Mutating a nanobody against a RelE/StbE family toxin

The target was a bacterial type II toxin-antitoxin system mRNA interferase toxin of the RelE/StbE family.

Target sequence: MAAYRVVLTPAAERQLAKMPHQAREMVAAVLVALGTNPRPTGCIKLSGTEDLWRIRVRQYRVIYQILDAELIVTIVKVGDRKDVYR

Starting nanobody, numbered sequentially along the chain like the target: QVQLVESGGGLVQTGGSLRLSCAASGRTDIVILMGWFRQAPGKEREFVSSILRANGKTFYANSVKGRFTISRDNAKNTVYLQMNSLKAEDTAVYYCAAMGLSRILVDSADAYNYWGQGTQVTVSS

Backbone model:
């Protein structure tokens, strides 16, 4: 079974660390699951040239990139839906 | 800063059981996975088992499935490894490890940021 390595950008790491503890745990569990299946139910591919994806975790959004050949998922941004697209 | 302290290692006969414990202290709020790796002399450190703090999902190396059980007590920031039906090939130093926020790969040592000093498990025939 192929597993993806999930890597957070410095920005995503800071954003995750600043979340309330309960929210951080919920988001972290989703990030672990992305390592097994990077395209879970509810994910959306974002428009554009960067092959970016989005999933929702309560009011939070996770923006990520999938590199299938390398088996890498890069978490680009994590945040409240009103802030994550800046 | 996360400190990990293992206990419970020792000498046991083939077919026997041991229970390892690992207590975490410090900034435990940033730990997402805790688990165990082992290293026999002359060999590379190998993944044994880990458990997700948030929901208790468990992961096992194929070589230990059905024989080892990982569990957790989040209130004590402690994980346990119950090792049953021990074999000579289980002889190794067992290391507790914890994964922080920057890299997530359940069965790769390079994704775990914090390590204990290790506890020896010796299985004699």
């Amino acid at each position: 079974m192929a597993a993806y390595r999930v890597v957070l950008t410095p920005a995503a790491e800071r954003q995750l660390a600043k979340m309330p503890h309960q929210a951080r745990e919920m988001v972290a569990a989703v990030l672990v699951a992305l390592g097994t299946n990077p395209r879970p139910t509810g994910c959306i591919k974002l428009s554009g040239t960067e092959d970016l994806w989005r999933i929702r975790v309560r009011q939070y959004r996770v923006i990520y990139q999938i590199l299938d050949a390398e088996l890498i998922v890069t978490i680009v941004k994590v945040g409240d839906r009103k802030d994550v697209y800046r | 800063q996360v400190q990990l302290v293992e206990s419970g290692g020792g000498l046991v006969q083939t077919g026997g059981s041991l229970r390892l414990s690992c207590a975490a202290s410090g900034r435990t709020d940033i730990v997402i996975l805790m688990g165990w790796f082992r290293q026999a002399p002359g060999k590379e450190r190998e993944f044994v088992s880990s458990i997700l703090r948030a929901n208790g999902k468990t992961f096992y190396a194929n070589s230990v499935k059905g024989r080892f059980t990982i569990s957790r007590d989040n209130a004590k920031n402690t994980v346990y490894l119950q090792m049953n039906s021990l074999k000579a090939e289980d002889t190794a130093v067992y290391y507790c490890a914890a994964m922080g926020l920057s890299r997530i790969l359940v069965d790769s040592a390079d994704a775990y940021n914090y390590w204990g000093q290790g506890t020896q498990v010796t299985v004699s025939s």

All structures and binding effects described here were predicted by computation, and none was measured.

The first variant carried S108->W in the nanobody's CDR3 and ranked far worse than the starting design. S108 had only grazed target R5, and with tryptophan there, no reliable binding pose emerged. The large indole ring may have found too little room at this edge of the interface.

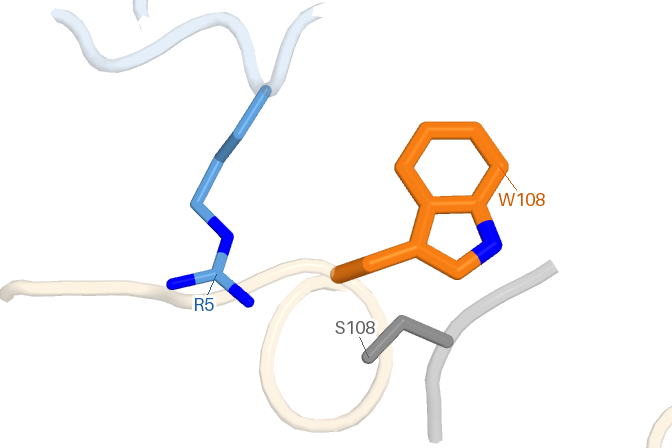
S108->W overlaid on the earlier pose near target R5, with the old side chain in gray, the new one in orange and target residues in blue. Each close-up shows one of several predicted models, with close polar atoms joined by dashes; the text counts only contacts that most of the models share.

Combining I32->V, L101->Y, S108->P and D110->T gave a large predicted loss. Nanobody I32, in CDR1, had rested on target A28. In CDR3, L101 had packed against target L16, A17 and R24, and D110 had formed a salt bridge with target R5. Threonine cannot supply that charge, but with no dependable pose, the loss could not be assigned to any one mutation.

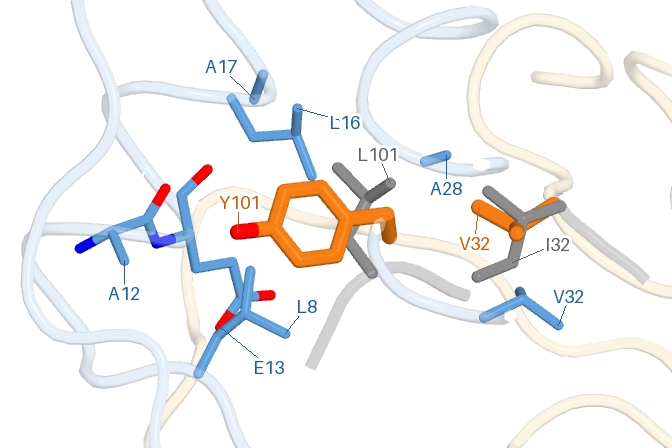
L101->Y and I32->V overlaid on the earlier pose, with target L8, A12, E13, L16, A17, A28 and V32.

S102->H together with S108->W also ranked far worse. The backbone of CDR3 residue S102 had hydrogen-bonded to that of target L8, and the variant could not be placed with confidence. Since S108->W had been damaging alone, this said little about histidine.

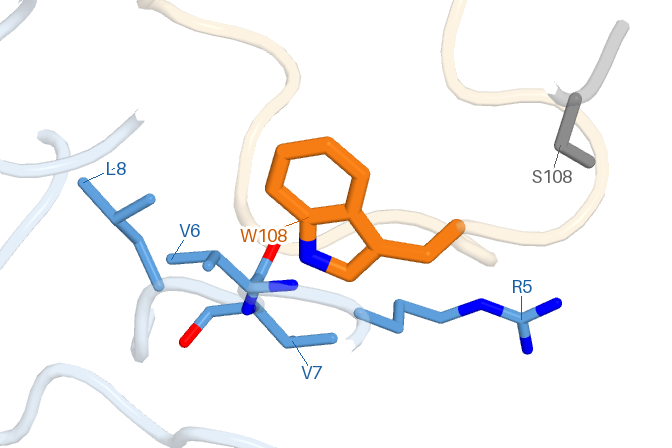
S108->W overlaid on the earlier pose, with target R5, V6, V7 and L8.

With L101->Q alone, predicted affinity was much lower. The leucine's contacts with L16, A17 and R24 on the target's helices gave way to an uncertain pose. Glutamine is similar in size but polar, which suggested that this patch needed a hydrophobic partner.

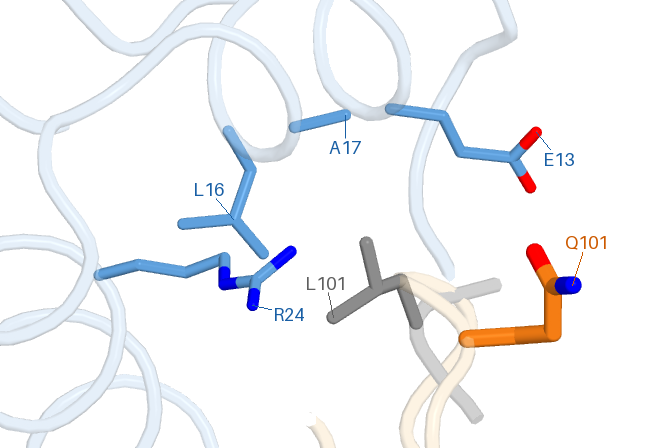
L101->Q beside target E13, L16, A17 and R24.

The set D29->L, I32->D, L52->M and L105->F was predicted to impair binding severely. Nanobody D29 had made a salt bridge with target R24, while I32, L52 in CDR2 and L105 in CDR3 had packed on target A28, A29 and R5, respectively. No credible pose remained. Removing a charge pair and placing a carboxylate against an alanine were both plausible causes.

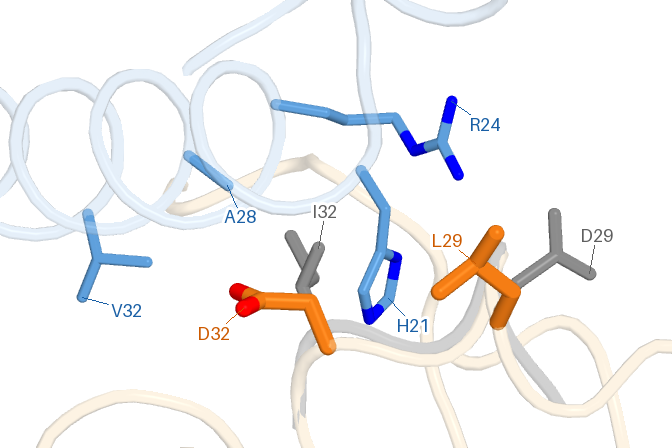
D29->L and I32->D overlaid on the earlier pose, with target H21, R24, A28 and V32.

A variant with D29->R, L33->S, L101->P and D110->S ranked far below the running best. It removed the acidic partners of target R24 and R5, replaced the leucine at the hydrophobic patch, and shortened nanobody L33, which had lightly touched target V32. The pose was too uncertain to separate these effects.

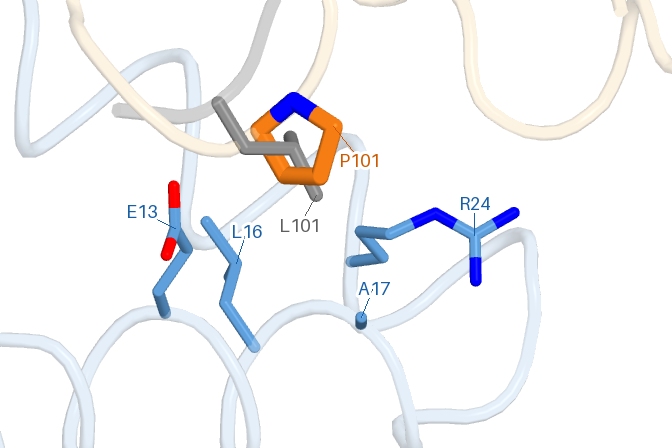
L101->P beside target E13, L16, A17 and R24.

Predicted affinity was lower for D29->E, A54->G, S102->Y and L105->I. The changes at nanobody positions 29 and 105 were conservative, but glycine removed the methyl group that A54 had set against target E25, and tyrosine added bulk beside the backbone bond to target L8. Without a trustworthy pose, the cause stayed open.

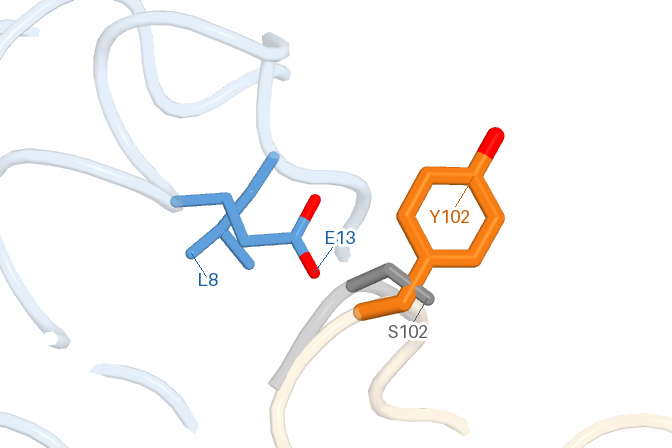
S102->Y beside target L8 and E13.

S102->P by itself produced a large predicted loss. The serine had paired backbone to backbone with target L8, whereas the proline variant had no well-defined pose. Proline lacks an amide hydrogen and restricts the main chain, and either property could have disrupted pairing with the target's strand.

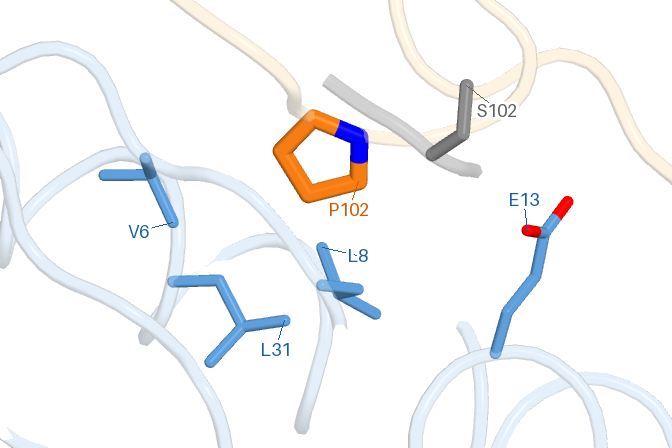
S102->P overlaid on the earlier pose, with target V6, L8, E13 and L31.

The combination L33->F, L52->Y, R103->K and S108->T ranked far worse. Nanobody L33 and L52 had lain by target V32 and A29, while R103 and S108 had only brushed the target's strand around R5. The aromatic rings may have crowded the helix, although no reliable pose was available to show it. The starting design remained the running best.

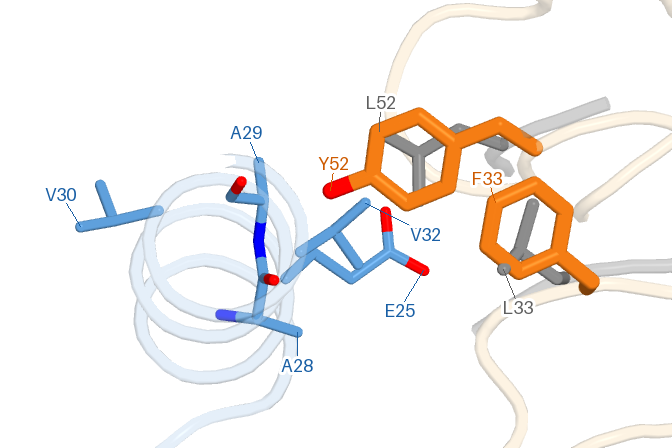
L52->Y and L33->F beside target E25, A28, A29, V30 and V32.

L105->Q was predicted to improve binding and became the running best. Glutamine packed on target R5 as leucine had, and its amide plausibly suited a charged neighbor better. However, nanobody L101 lost contact with target L16 and the salt bridge from D110 to R5 disappeared, so the contacts did not readily explain the gain.

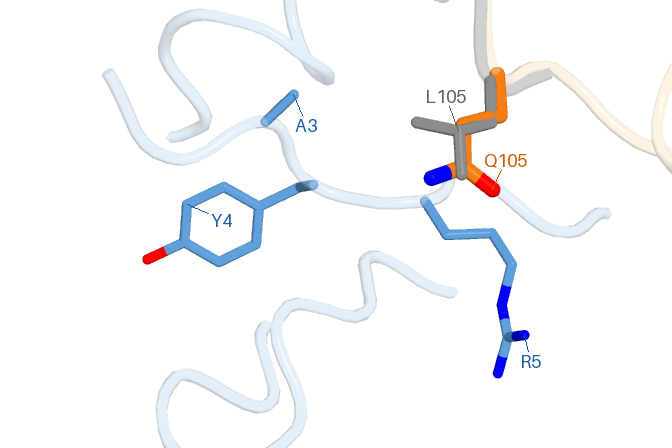
L105->Q beside target A3, Y4 and R5.

On this background, I32->L ranked worse. The leucine kept the contact with target A28 and also reached target V32, while nanobody L101 traded target R24 for L16. Moving the side chain's branch point may have disturbed the neighboring packing.

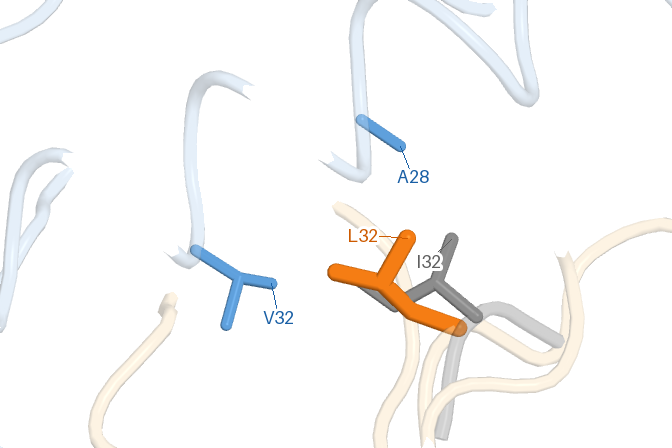
I32->L beside target A28 and V32.

L33->Y with I104->F gave a predicted loss. Nanobody I104, in CDR3, had bonded to the backbone of target V6 and packed among V6, L8, L31 and V32. Phenylalanine kept all of these and added target L16 and A28, while Y33 pressed more fully on V32. The extra contacts did not account for the result, though one or both rings may have been too bulky.

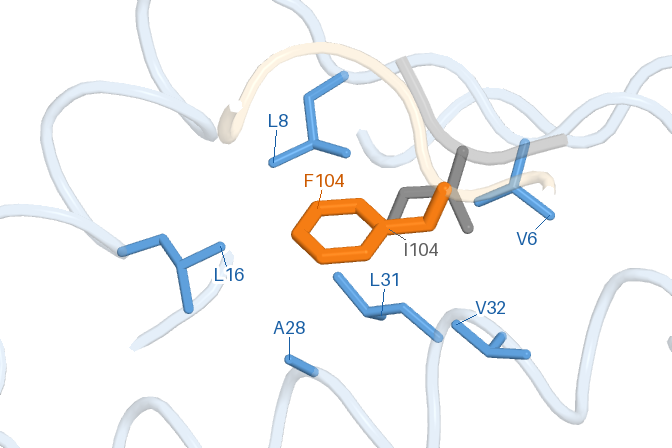
I104->F among target V6, L8, L16, A28, L31 and V32.

The pair A54->E and L101->P was predicted to impair binding greatly. E54 still lay against target E25, now bringing like charges together, and P101 kept target R24 but lost A17. Although nanobody D29 gained a hydrogen bond involving target H21, S102 lost its backbone bond to L8 and I104 its packing on V6. Charge repulsion and a distorted CDR3 could both have contributed.

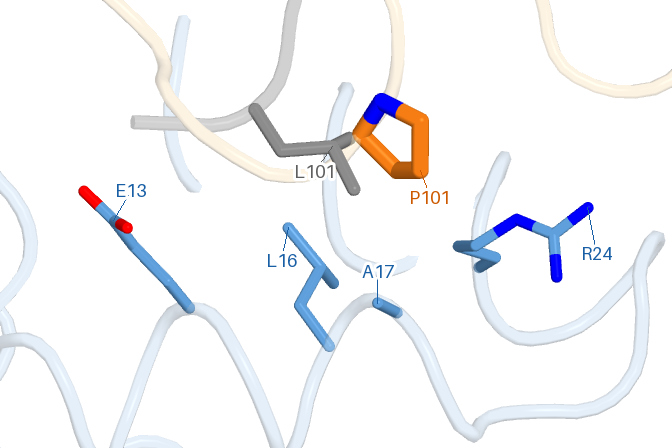
L101->P with target E13, L16, A17 and R24.

L52->V with S102->G ranked better, and both mutations were carried forward. V52 packed on target V32 as well as A29, and G102 preserved the backbone bond to target L8, which therefore needed no side chain. Nanobody L33 also settled on V32, and L101 shifted from target A17 to L16. The smaller residues may have allowed a closer fit, but their contributions were not separated.

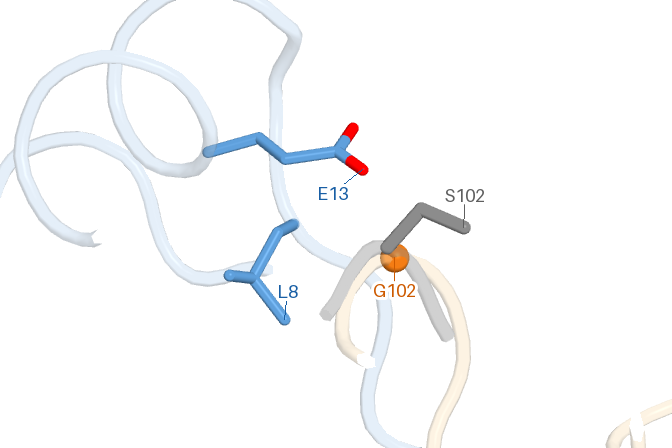
S102->G beside target L8 and E13.

Predicted affinity fell with I32->M. Methionine still touched target A28, and nanobody D29 and L101 picked up contacts, but L33 lost its packing on target V32. Taken with the leucine result, this suggested that the more rigid, beta-branched isoleucine fitted this spot better.

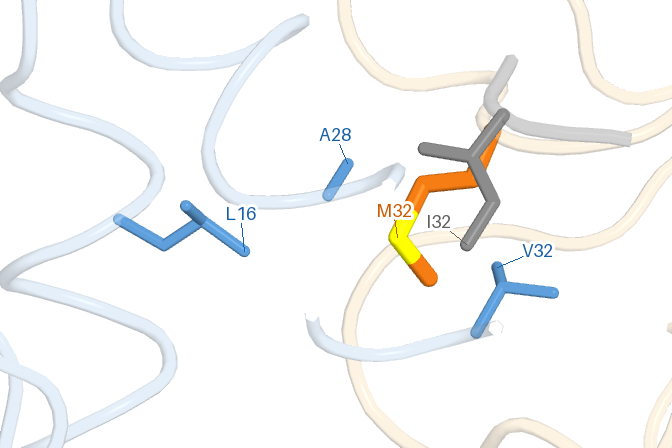
I32->M beside target L16, A28 and V32.

S108->A brought a predicted gain and was retained. The serine had made no lasting target contact, and alanine merely skimmed target R5. Nearby, however, nanobody Q105 gained a hydrogen bond to R5 and D110 recovered its salt bridge, although I104 lost its packing on target V6. The benefit was probably indirect, with a small residue helping to arrange the loop around R5 where tryptophan could not.

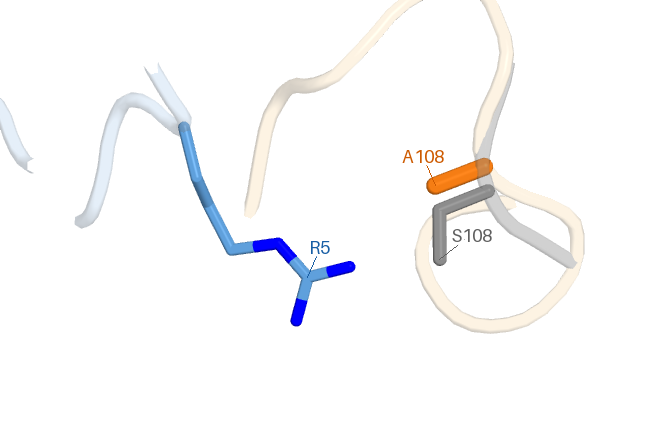
S108->A beside target R5.

With I104->V, the design ranked far worse. Valine kept the backbone bond to target V6 and the contact with V32 but no longer reached L31, and a new hydrogen bond from nanobody G102 to target E13 did not compensate. Losing a methylene group probably left the hydrophobic space between strand and helix underfilled.

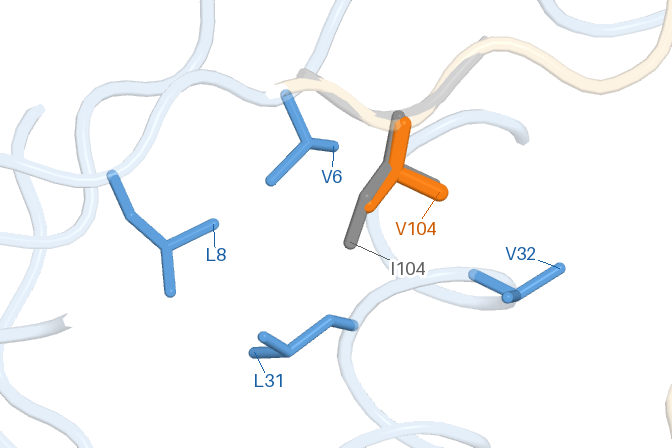
I104->V among target V6, L8, L31 and V32.

Predicted affinity was higher for A54->S, R103->T, D107->N and A111->T, which together formed the new running best. T103 packed on target R5 without the like-charge repulsion of arginine. N107 kept the contact with target M1 and added a hydrogen bond to the backbone of A2. S54 stayed against target E25, and T111 just reached R5. Nanobody Q105 also engaged target A2 and Y4, and L101 gained A28, while L33 slipped off V32. Relieved repulsion and new hydrogen bonds were plausible reasons, though no mutation was isolated.

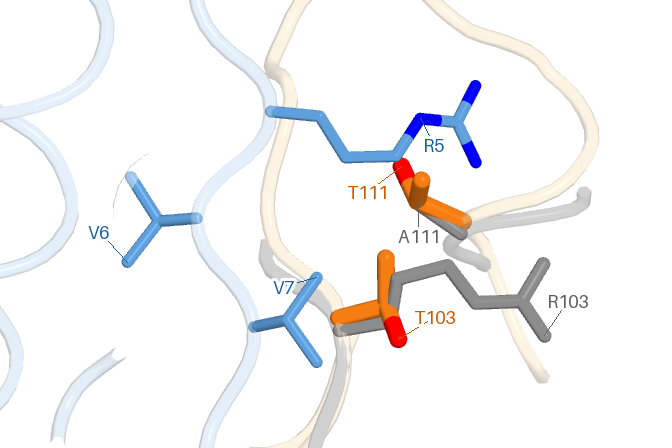
R103->T and A111->T beside target R5, V6 and V7.

L101->F left the ranking essentially unchanged and was not kept. Phenylalanine retained the contacts with target L16, R24 and A28 and extended to L8 and L31, while nanobody L33 regained V32. The patch apparently accepted a larger hydrophobic group without rewarding it.

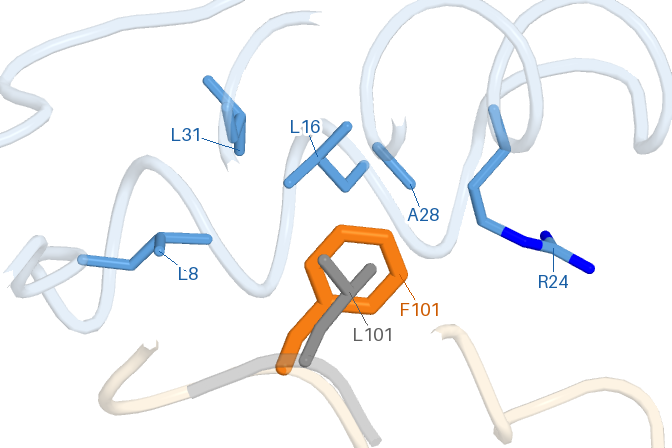
L101->F among target L8, L16, R24, A28 and L31.

The best design overall carried L52->V, A54->S, S102->G, R103->T, L105->Q, D107->N, S108->A and A111->T. It ranked far better than the start, with a confidently predicted interface.

Final sequence: QVQLVESGGGLVQTGGSLRLSCAASGRTDIVILMGWFRQAPGKEREFVSSIVRSNGKTFYANSVKGRFTISRDNAKNTVYLQMNSLKAEDTAVYYCAAMGLGTIQVNAADTYNYWGQGTQVTVSS

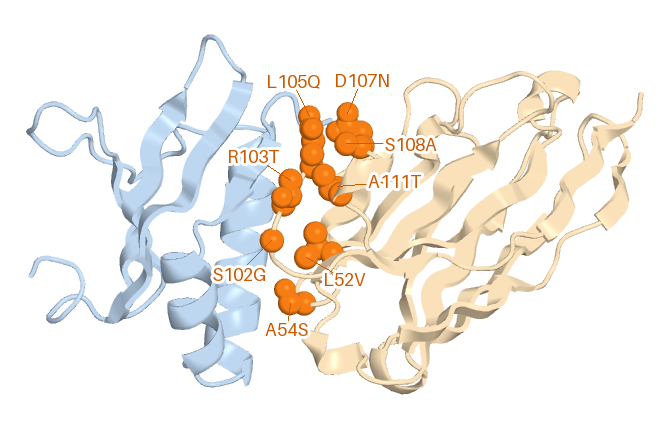
The final complex, with the target in pale blue, the nanobody in pale orange and side chains that differ from the start as orange spheres.

For this target, the predictions favored a CDR3 that paired with the N-terminal strand, through backbone bonds from G102 to target L8 and from I104 to target V6. Position 101 needed a hydrophobic side chain, leucine or phenylalanine, against target L16, R24 and A28. Isoleucine was preferred at nanobody positions 32 and 104, which faced target A28 and V32, respectively. Around target R5, the favored arrangement was an acidic D110, neutral polar T103 and Q105, and a small A108, with Q105 and N107 bonding to the backbone of target A2. Along the helix, nanobody V52 and S54 met target A29 and E25, while the unmutated R53 formed a salt bridge with E25 and F59 covered V32. Framework residue F47 packed on target M1.

The predictions argued against glutamine at nanobody position 101, proline at 102, valine at 104, tryptophan at 108, and leucine or methionine at 32. Like charges near target R5 or E25 also appeared unfavorable, though that evidence came only from combined mutations. Added bulk often made more contacts without raising predicted affinity.